# Substitutions in a minibinder against a Clostridium DUF1858 protein

The target was a DUF1858 domain-containing protein from Clostridium.

Target sequence: MSYDIKELDINEGTLIGDIAKKYPSIREFLIELSPKFEKLKNPILFKAMSSKATIALVSEKSGFEVEDLINMIKKHIEDKNI

Starting binder sequence: SLAEVLIRILERRFARVFDALSARNRRRAERALRRVARRVVREGEEDGEVAELGEEEGMERLLRRIRSAFLDELIDIIFEEDENQ

Nothing was measured in a lab: the structures and the effect of each substitution were all computed predictions.

## The binder's first and fourth helices

Round 1 changed leucine 74 to glycine in the binder's fourth helix, where the leucine only grazed the target's Ala48. After this substitution, the predicted affinity was far lower, and the parent sequence (the best design so far) was kept. The variant could not be placed reliably on the target. Leu74 may have supported the binder's own fold, and glycine also tends to destabilize helices.

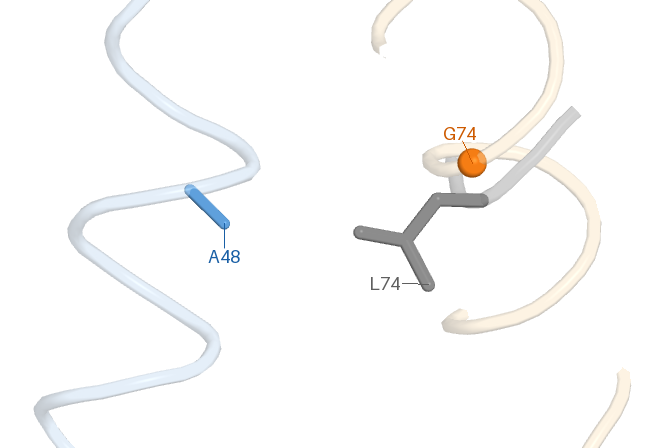
Leucine 74 to glycine beside target Ala48, with the old side chain in gray, the new residue in orange and the target in blue. Each close-up shows one of several predicted models, with close polar atoms joined by dashes; the text follows the consensus of the predictions, so the two can differ.

Round 2 changed phenylalanine 79 to tryptophan in the same helix. The phenyl ring sat among the target's Phe37, Leu40, Met49, Leu57 and Lys61. Once tryptophan was introduced, the design was predicted to bind neither more tightly nor more weakly, so Phe79 stayed. The larger ring kept those neighbors except Leu40 and hydrogen-bonded to the backbone of target Lys36. Binder Leu71 gained contact with target Ala48, but binder Leu21 left target Leu45, and binder Asp76 lost its salt bridge to target Lys61. The gains and losses plausibly canceled.

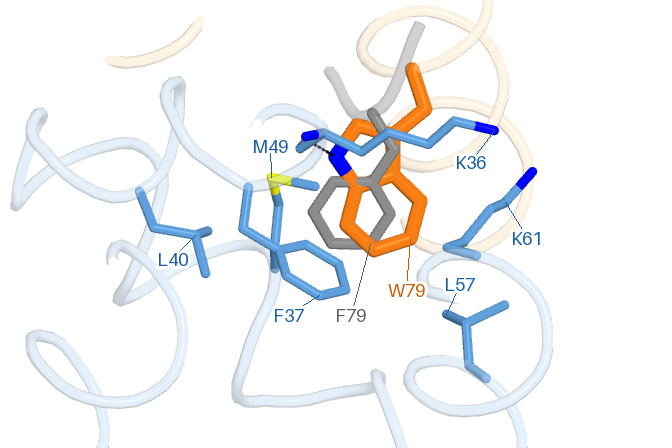
Phenylalanine 79 to tryptophan, with target Lys36, Phe37, Leu40, Met49, Leu57 and Lys61.

Round 3 changed valine 17 to phenylalanine in the binder's first helix, where the valine rested against target Ile44. Under this substitution, the computed affinity moved sharply downward, and valine was retained. No dependable bound arrangement emerged, so crowding by the bulkier ring was only a possible explanation.

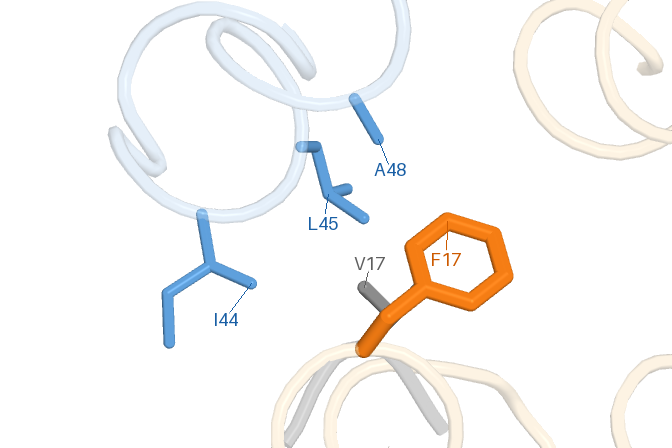
Valine 17 to phenylalanine, near target Ile44, Leu45 and Ala48.

## The loops and the second helix

Round 4 changed leucine 21 to glutamate at a binder loop position touching target Leu45. With glutamate there, the modeled association seemed to hold, and the parent sequence stayed as it was. Glu21 still lay against Leu45 and added a salt bridge to target Lys39. The new charge pair may have just offset the loss of a more hydrophobic side chain.

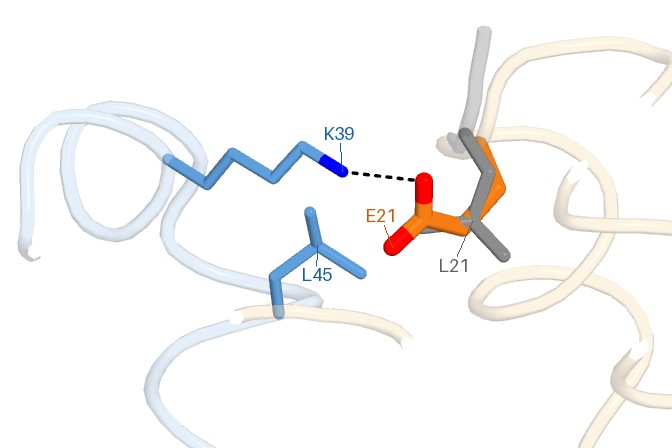
Leucine 21 to glutamate, with target Lys39 and Leu45.

Round 5 changed glutamate 81 to isoleucine in the binder's C-terminal loop, where the glutamate only brushed target Lys39. After the substitution, the predicted affinity was far higher, and this variant became the parent sequence. Ile81 settled against the target's Pro35 and Lys36. A proline ring and the carbon stem of a lysine both offer nonpolar surface, which probably suited isoleucine much better than a carboxylate.

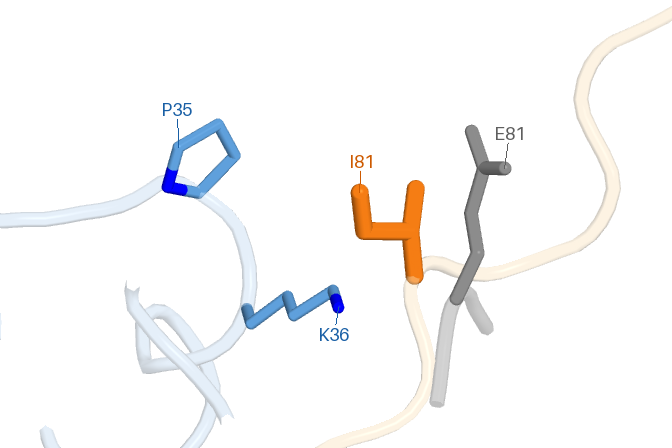
Glutamate 81 to isoleucine, beside target Pro35 and Lys36.

Round 6 changed isoleucine 81 to leucine, at that same contact with target Pro35 and Lys36. Once leucine was in place, the binder was predicted to be about as tight as before, and Ile81 was carried forward. Leucine reached both target residues too, suggesting that hydrophobic bulk mattered more here than the position of the branch.

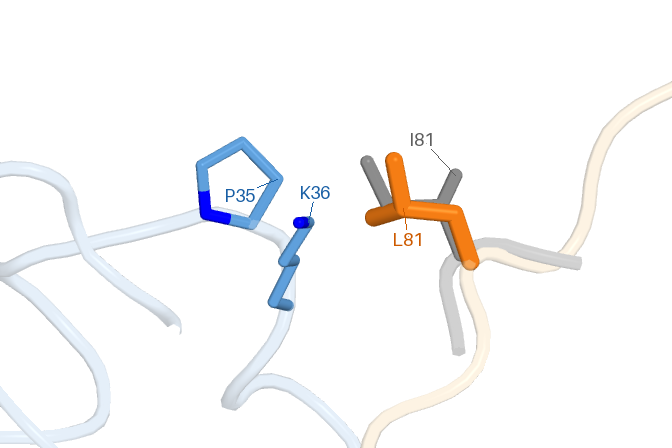
Isoleucine 81 to leucine, beside target Pro35 and Lys36.

Round 7 changed glutamate 46 to phenylalanine in the binder's second helix, at a position with no lasting target contact. Under this substitution, the computed affinity moved upward, and Phe46 joined Ile81 in the parent sequence. The phenylalanine made no consistent contact either, so the interface did not explain the gain. An effect on the binder's own fold was one possibility.

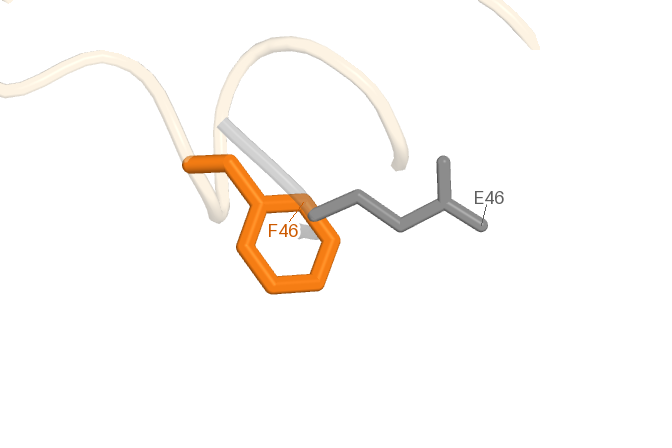
Glutamate 46 to phenylalanine, with no target residue near enough to be drawn.

## Along the target's Ile44, Ser51 and Lys52

Round 8 changed arginine 16 to glycine in the binder's first helix, where the arginine leaned on target Ile44. With glycine, the predicted association seemed to deteriorate, and Arg16 stayed. Gly16 hardly reached Ile44. Arginine's long aliphatic stem had probably served as a packing surface, and a more flexible helix may have added to the cost.

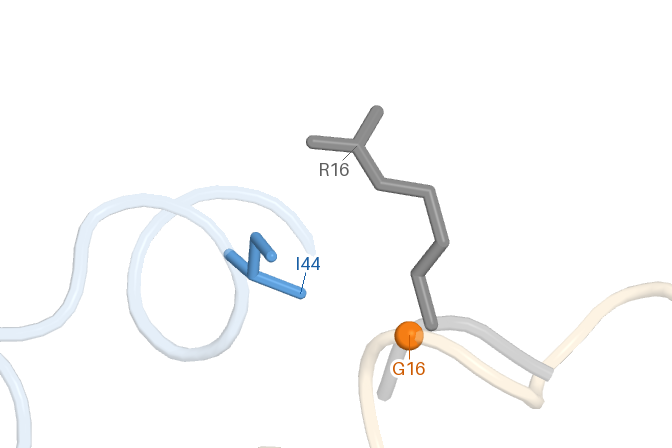
Arginine 16 to glycine, next to target Ile44.

Round 9 changed arginine 67 to lysine in the binder's fourth helix, where the arginine made only glancing contact with target Ser51. After the swap, the expected affinity was about the same, and it was not adopted. Lys67 had no persistent partner on the target. There was apparently little contact to lose, and the positive charge was preserved.

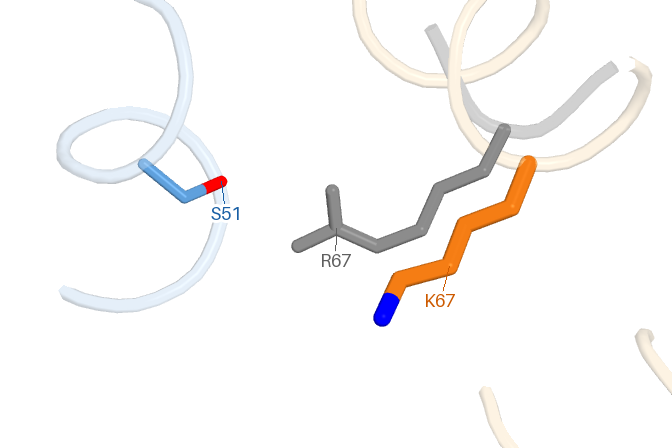
Arginine 67 to lysine, near target Ser51.

Round 10 changed aspartate 72 to threonine further along that helix, where the aspartate formed a salt bridge with target Lys52. Once threonine was introduced, the design became a weaker binder in the prediction, so Asp72 was kept. Thr72 only skimmed Lys52, and the backbone of binder Ser68 lost its hydrogen bond to the same lysine. The acidic side chain had likely both paired with Lys52 and held it in position for Ser68.

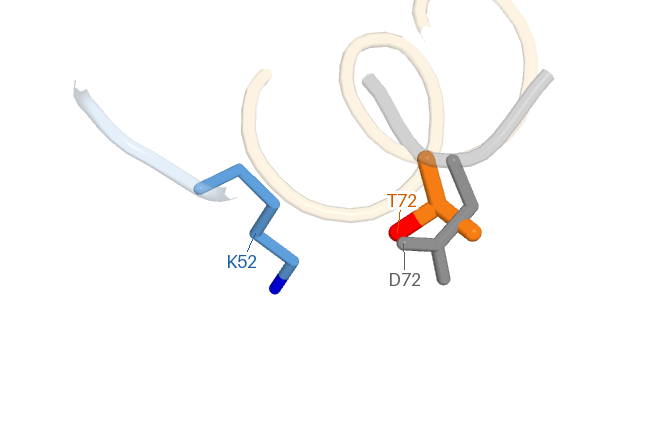
Aspartate 72 to threonine, with target Lys52.

## The C-terminal loop and the adjoining helix

Round 11 changed glutamate 80 to glutamine in the binder's C-terminal loop, where the backbone of Glu80 hydrogen-bonded to target Lys39. Under this substitution, the predicted affinity fell steeply, and glutamate was retained. Gln80 lost the hydrogen bond and scarcely met the lysine. Since the two residues are similar in size and share the same backbone, the negative charge may have been what drew the loop close enough to Lys39.

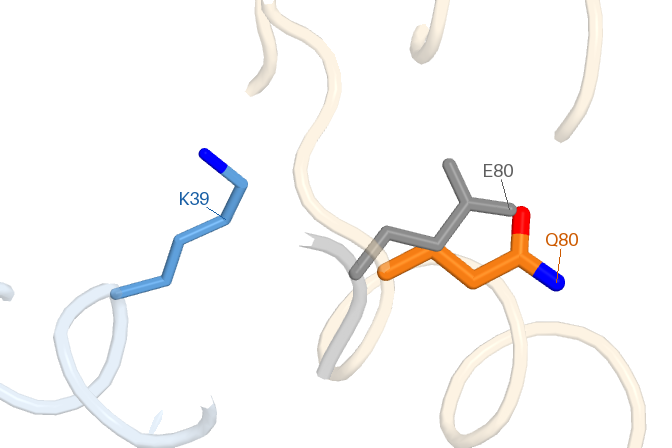
Glutamate 80 to glutamine, with target Lys39.

Round 12 changed aspartate 82 to isoleucine in the same loop, where the aspartate made a salt bridge with target Lys39. With isoleucine, the modeled association seemed to deteriorate badly, and the variant was dropped. There was no trustworthy complex to inspect, but removing the lysine's charge partner was a likely cause. The side chain that had helped at position 81 did not suit the position next door.

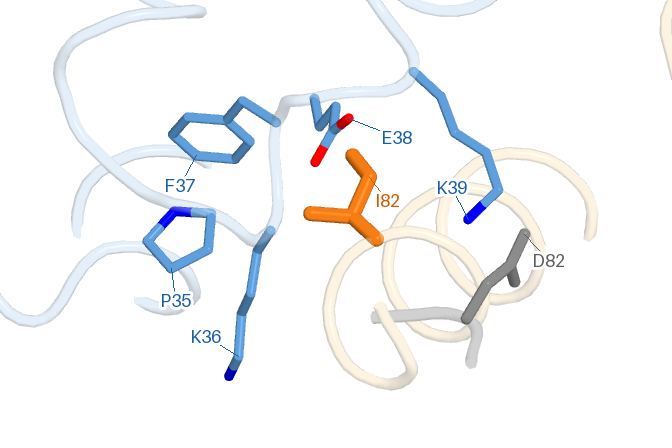
Aspartate 82 to isoleucine, overlaid on the parent sequence's pose, with target Pro35 through Lys39.

Round 13 changed isoleucine 81 to glutamate, restoring the starting residue where the isoleucine lay against target Pro35 and Lys36. After this reversal, the computed affinity was far lower, so Ile81 remained. Glu81 found no stable contact, and although binder Ile78 now touched target Lys39, binder Glu80 lost its backbone hydrogen bond to that lysine. This agreed with round 5, now with Phe46 present, and suggested that the hydrophobic contact also helped position the surrounding loop.

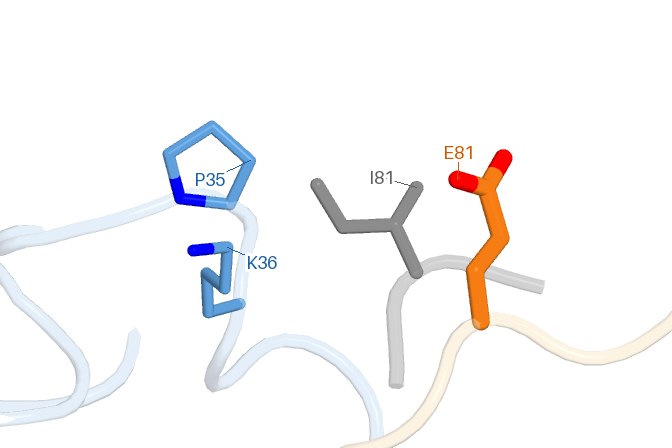
Isoleucine 81 to glutamate, beside target Pro35 and Lys36.

Round 14 changed phenylalanine 79 to tyrosine, adding a hydroxyl to the binder ring that sat among target Phe37, Leu40, Met49, Leu57 and Lys61. Once tyrosine was introduced, the binder was predicted to be much weaker, and Phe79 stayed. Tyr79 kept Phe37, Met49 and Lys61 but lost both leucines. Binder Ile78 traded target Leu45 for Lys39, and binder Asp82 picked up target Lys36, while the backbone hydrogen bonds from binder Ser68 and Glu80 to target Lys52 and Lys39 disappeared. Because the larger tryptophan had been tolerated in an earlier parent sequence, size alone was an unlikely cause. More probably, a polar group at the ring's tip fitted poorly in this nonpolar pocket.

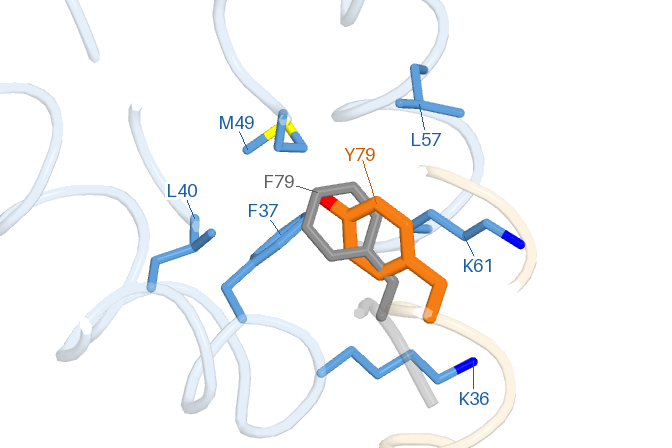
Phenylalanine 79 to tyrosine, with target Lys36, Phe37, Leu40, Met49, Leu57 and Lys61.

Round 15 changed aspartate 82 to tryptophan, again replacing the binder's salt bridge partner for target Lys39. Under this substitution, the expected affinity moved far downward, and the parent sequence was unchanged. Trp82 lay along target Lys36 and Lys39, but binder Phe79 lost target Leu40, binder Ile81 lost target Pro35, and the backbone hydrogen bond from binder Glu80 was gone. Taken with round 12, this suggested that nonpolar contact could not stand in for a small acidic residue here.

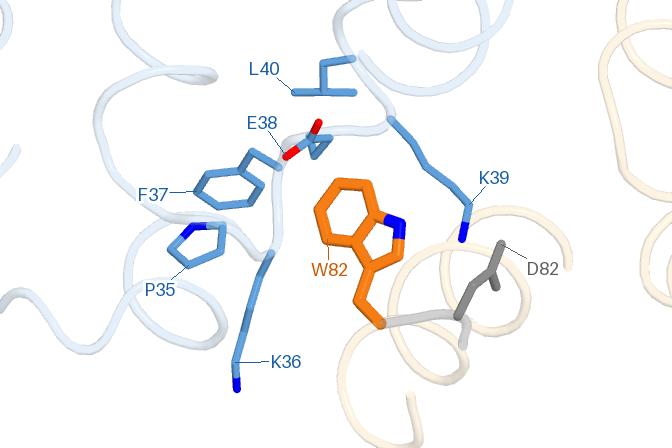
Aspartate 82 to tryptophan, with the earlier binder overlaid on the new pose and target Pro35 through Leu40 drawn.

Round 16 changed isoleucine 75 to valine in the binder's fourth helix, where the isoleucine nestled against target Met49, Lys52, Ala53 and Leu57. With valine, the predicted association seemed to deteriorate severely, so Ile75 was kept. Val75 still touched Met49 and Leu57 but no longer reached Lys52 or Ala53. Valine is just one carbon smaller, which suggested that this site needed to be filled closely.

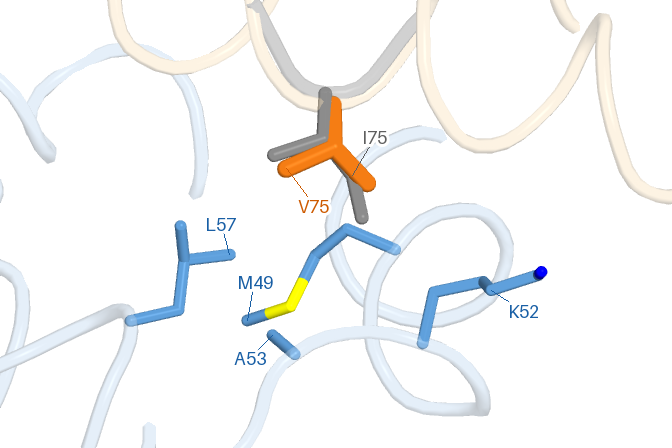
Isoleucine 75 to valine, with target Met49, Lys52, Ala53 and Leu57.

Round 17 changed phenylalanine 79 to glutamine, at the binder position facing target Phe37, Leu40, Met49, Leu57 and Lys61. After this substitution, the predicted affinity was much lower, and phenylalanine was retained. No reliable binding mode was found. A flexible polar amide probably could not replace the broad nonpolar face that phenylalanine and tryptophan both offered.

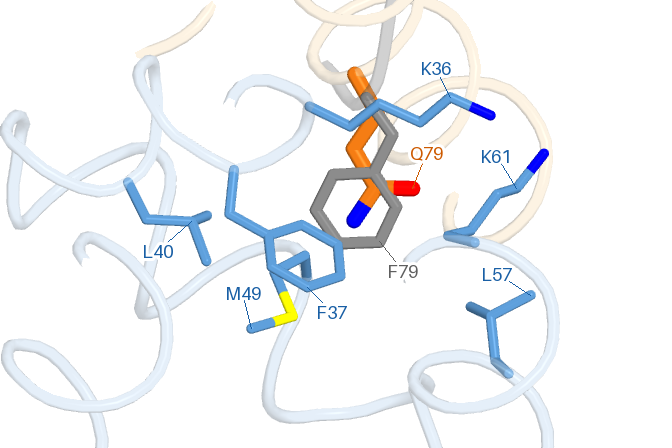
Phenylalanine 79 to glutamine, overlaid on the parent sequence's pose, with target Lys36, Phe37, Leu40, Met49, Leu57 and Lys61.

## The interface as a whole

The best design carried two substitutions, glutamate 81 to isoleucine and glutamate 46 to phenylalanine. It was predicted to bind far better than the starting design, and its interface was modeled with confidence.

Final binder sequence: SLAEVLIRILERRFARVFDALSARNRRRAERALRRVARRVVREGEFDGEVAELGEEEGMERLLRRIRSAFLDELIDIIFEIDENQ

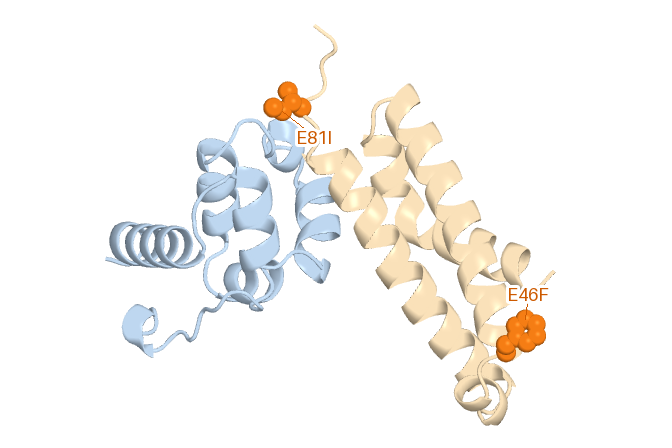
The final complex, with the target in pale blue, the binder in pale orange and the substituted side chains Phe46 and Ile81 as orange spheres.

The predictions favored a closely fitted hydrophobic center on the binder's fourth helix. Position 75 needed the reach of isoleucine to span target Met49, Lys52, Ala53 and Leu57. Position 79 suited phenylalanine or tryptophan against target Phe37, Met49, Leu57 and Lys61. A further hydrophobic contact, from isoleucine or leucine at binder position 81 to target Pro35 and Lys36, was strongly preferred over glutamate.

Around that center, the predictions favored acidic binder residues facing the target's lysines: Asp72 for Lys52, and Glu80 and Asp82 for Lys39. Binder Asp76 also paired with target Lys61, and binder Ala20 and Ile78 covered target Leu45, though none of these was varied. On the binder's first helix, the long Arg16 beside target Ile44 and the compact Val17 were preferred to their replacements. Binder positions 21 and 67 tolerated the substitutions tried, and Phe46 helped for no visible reason.

The binder changes to avoid, by these predictions, were glycine at helical positions 16 and 74, a bulky ring at 17, a shorter side chain at 75, tyrosine or glutamine at 79, glutamate at 81, and loss of the negative charge at 72, 80 or 82.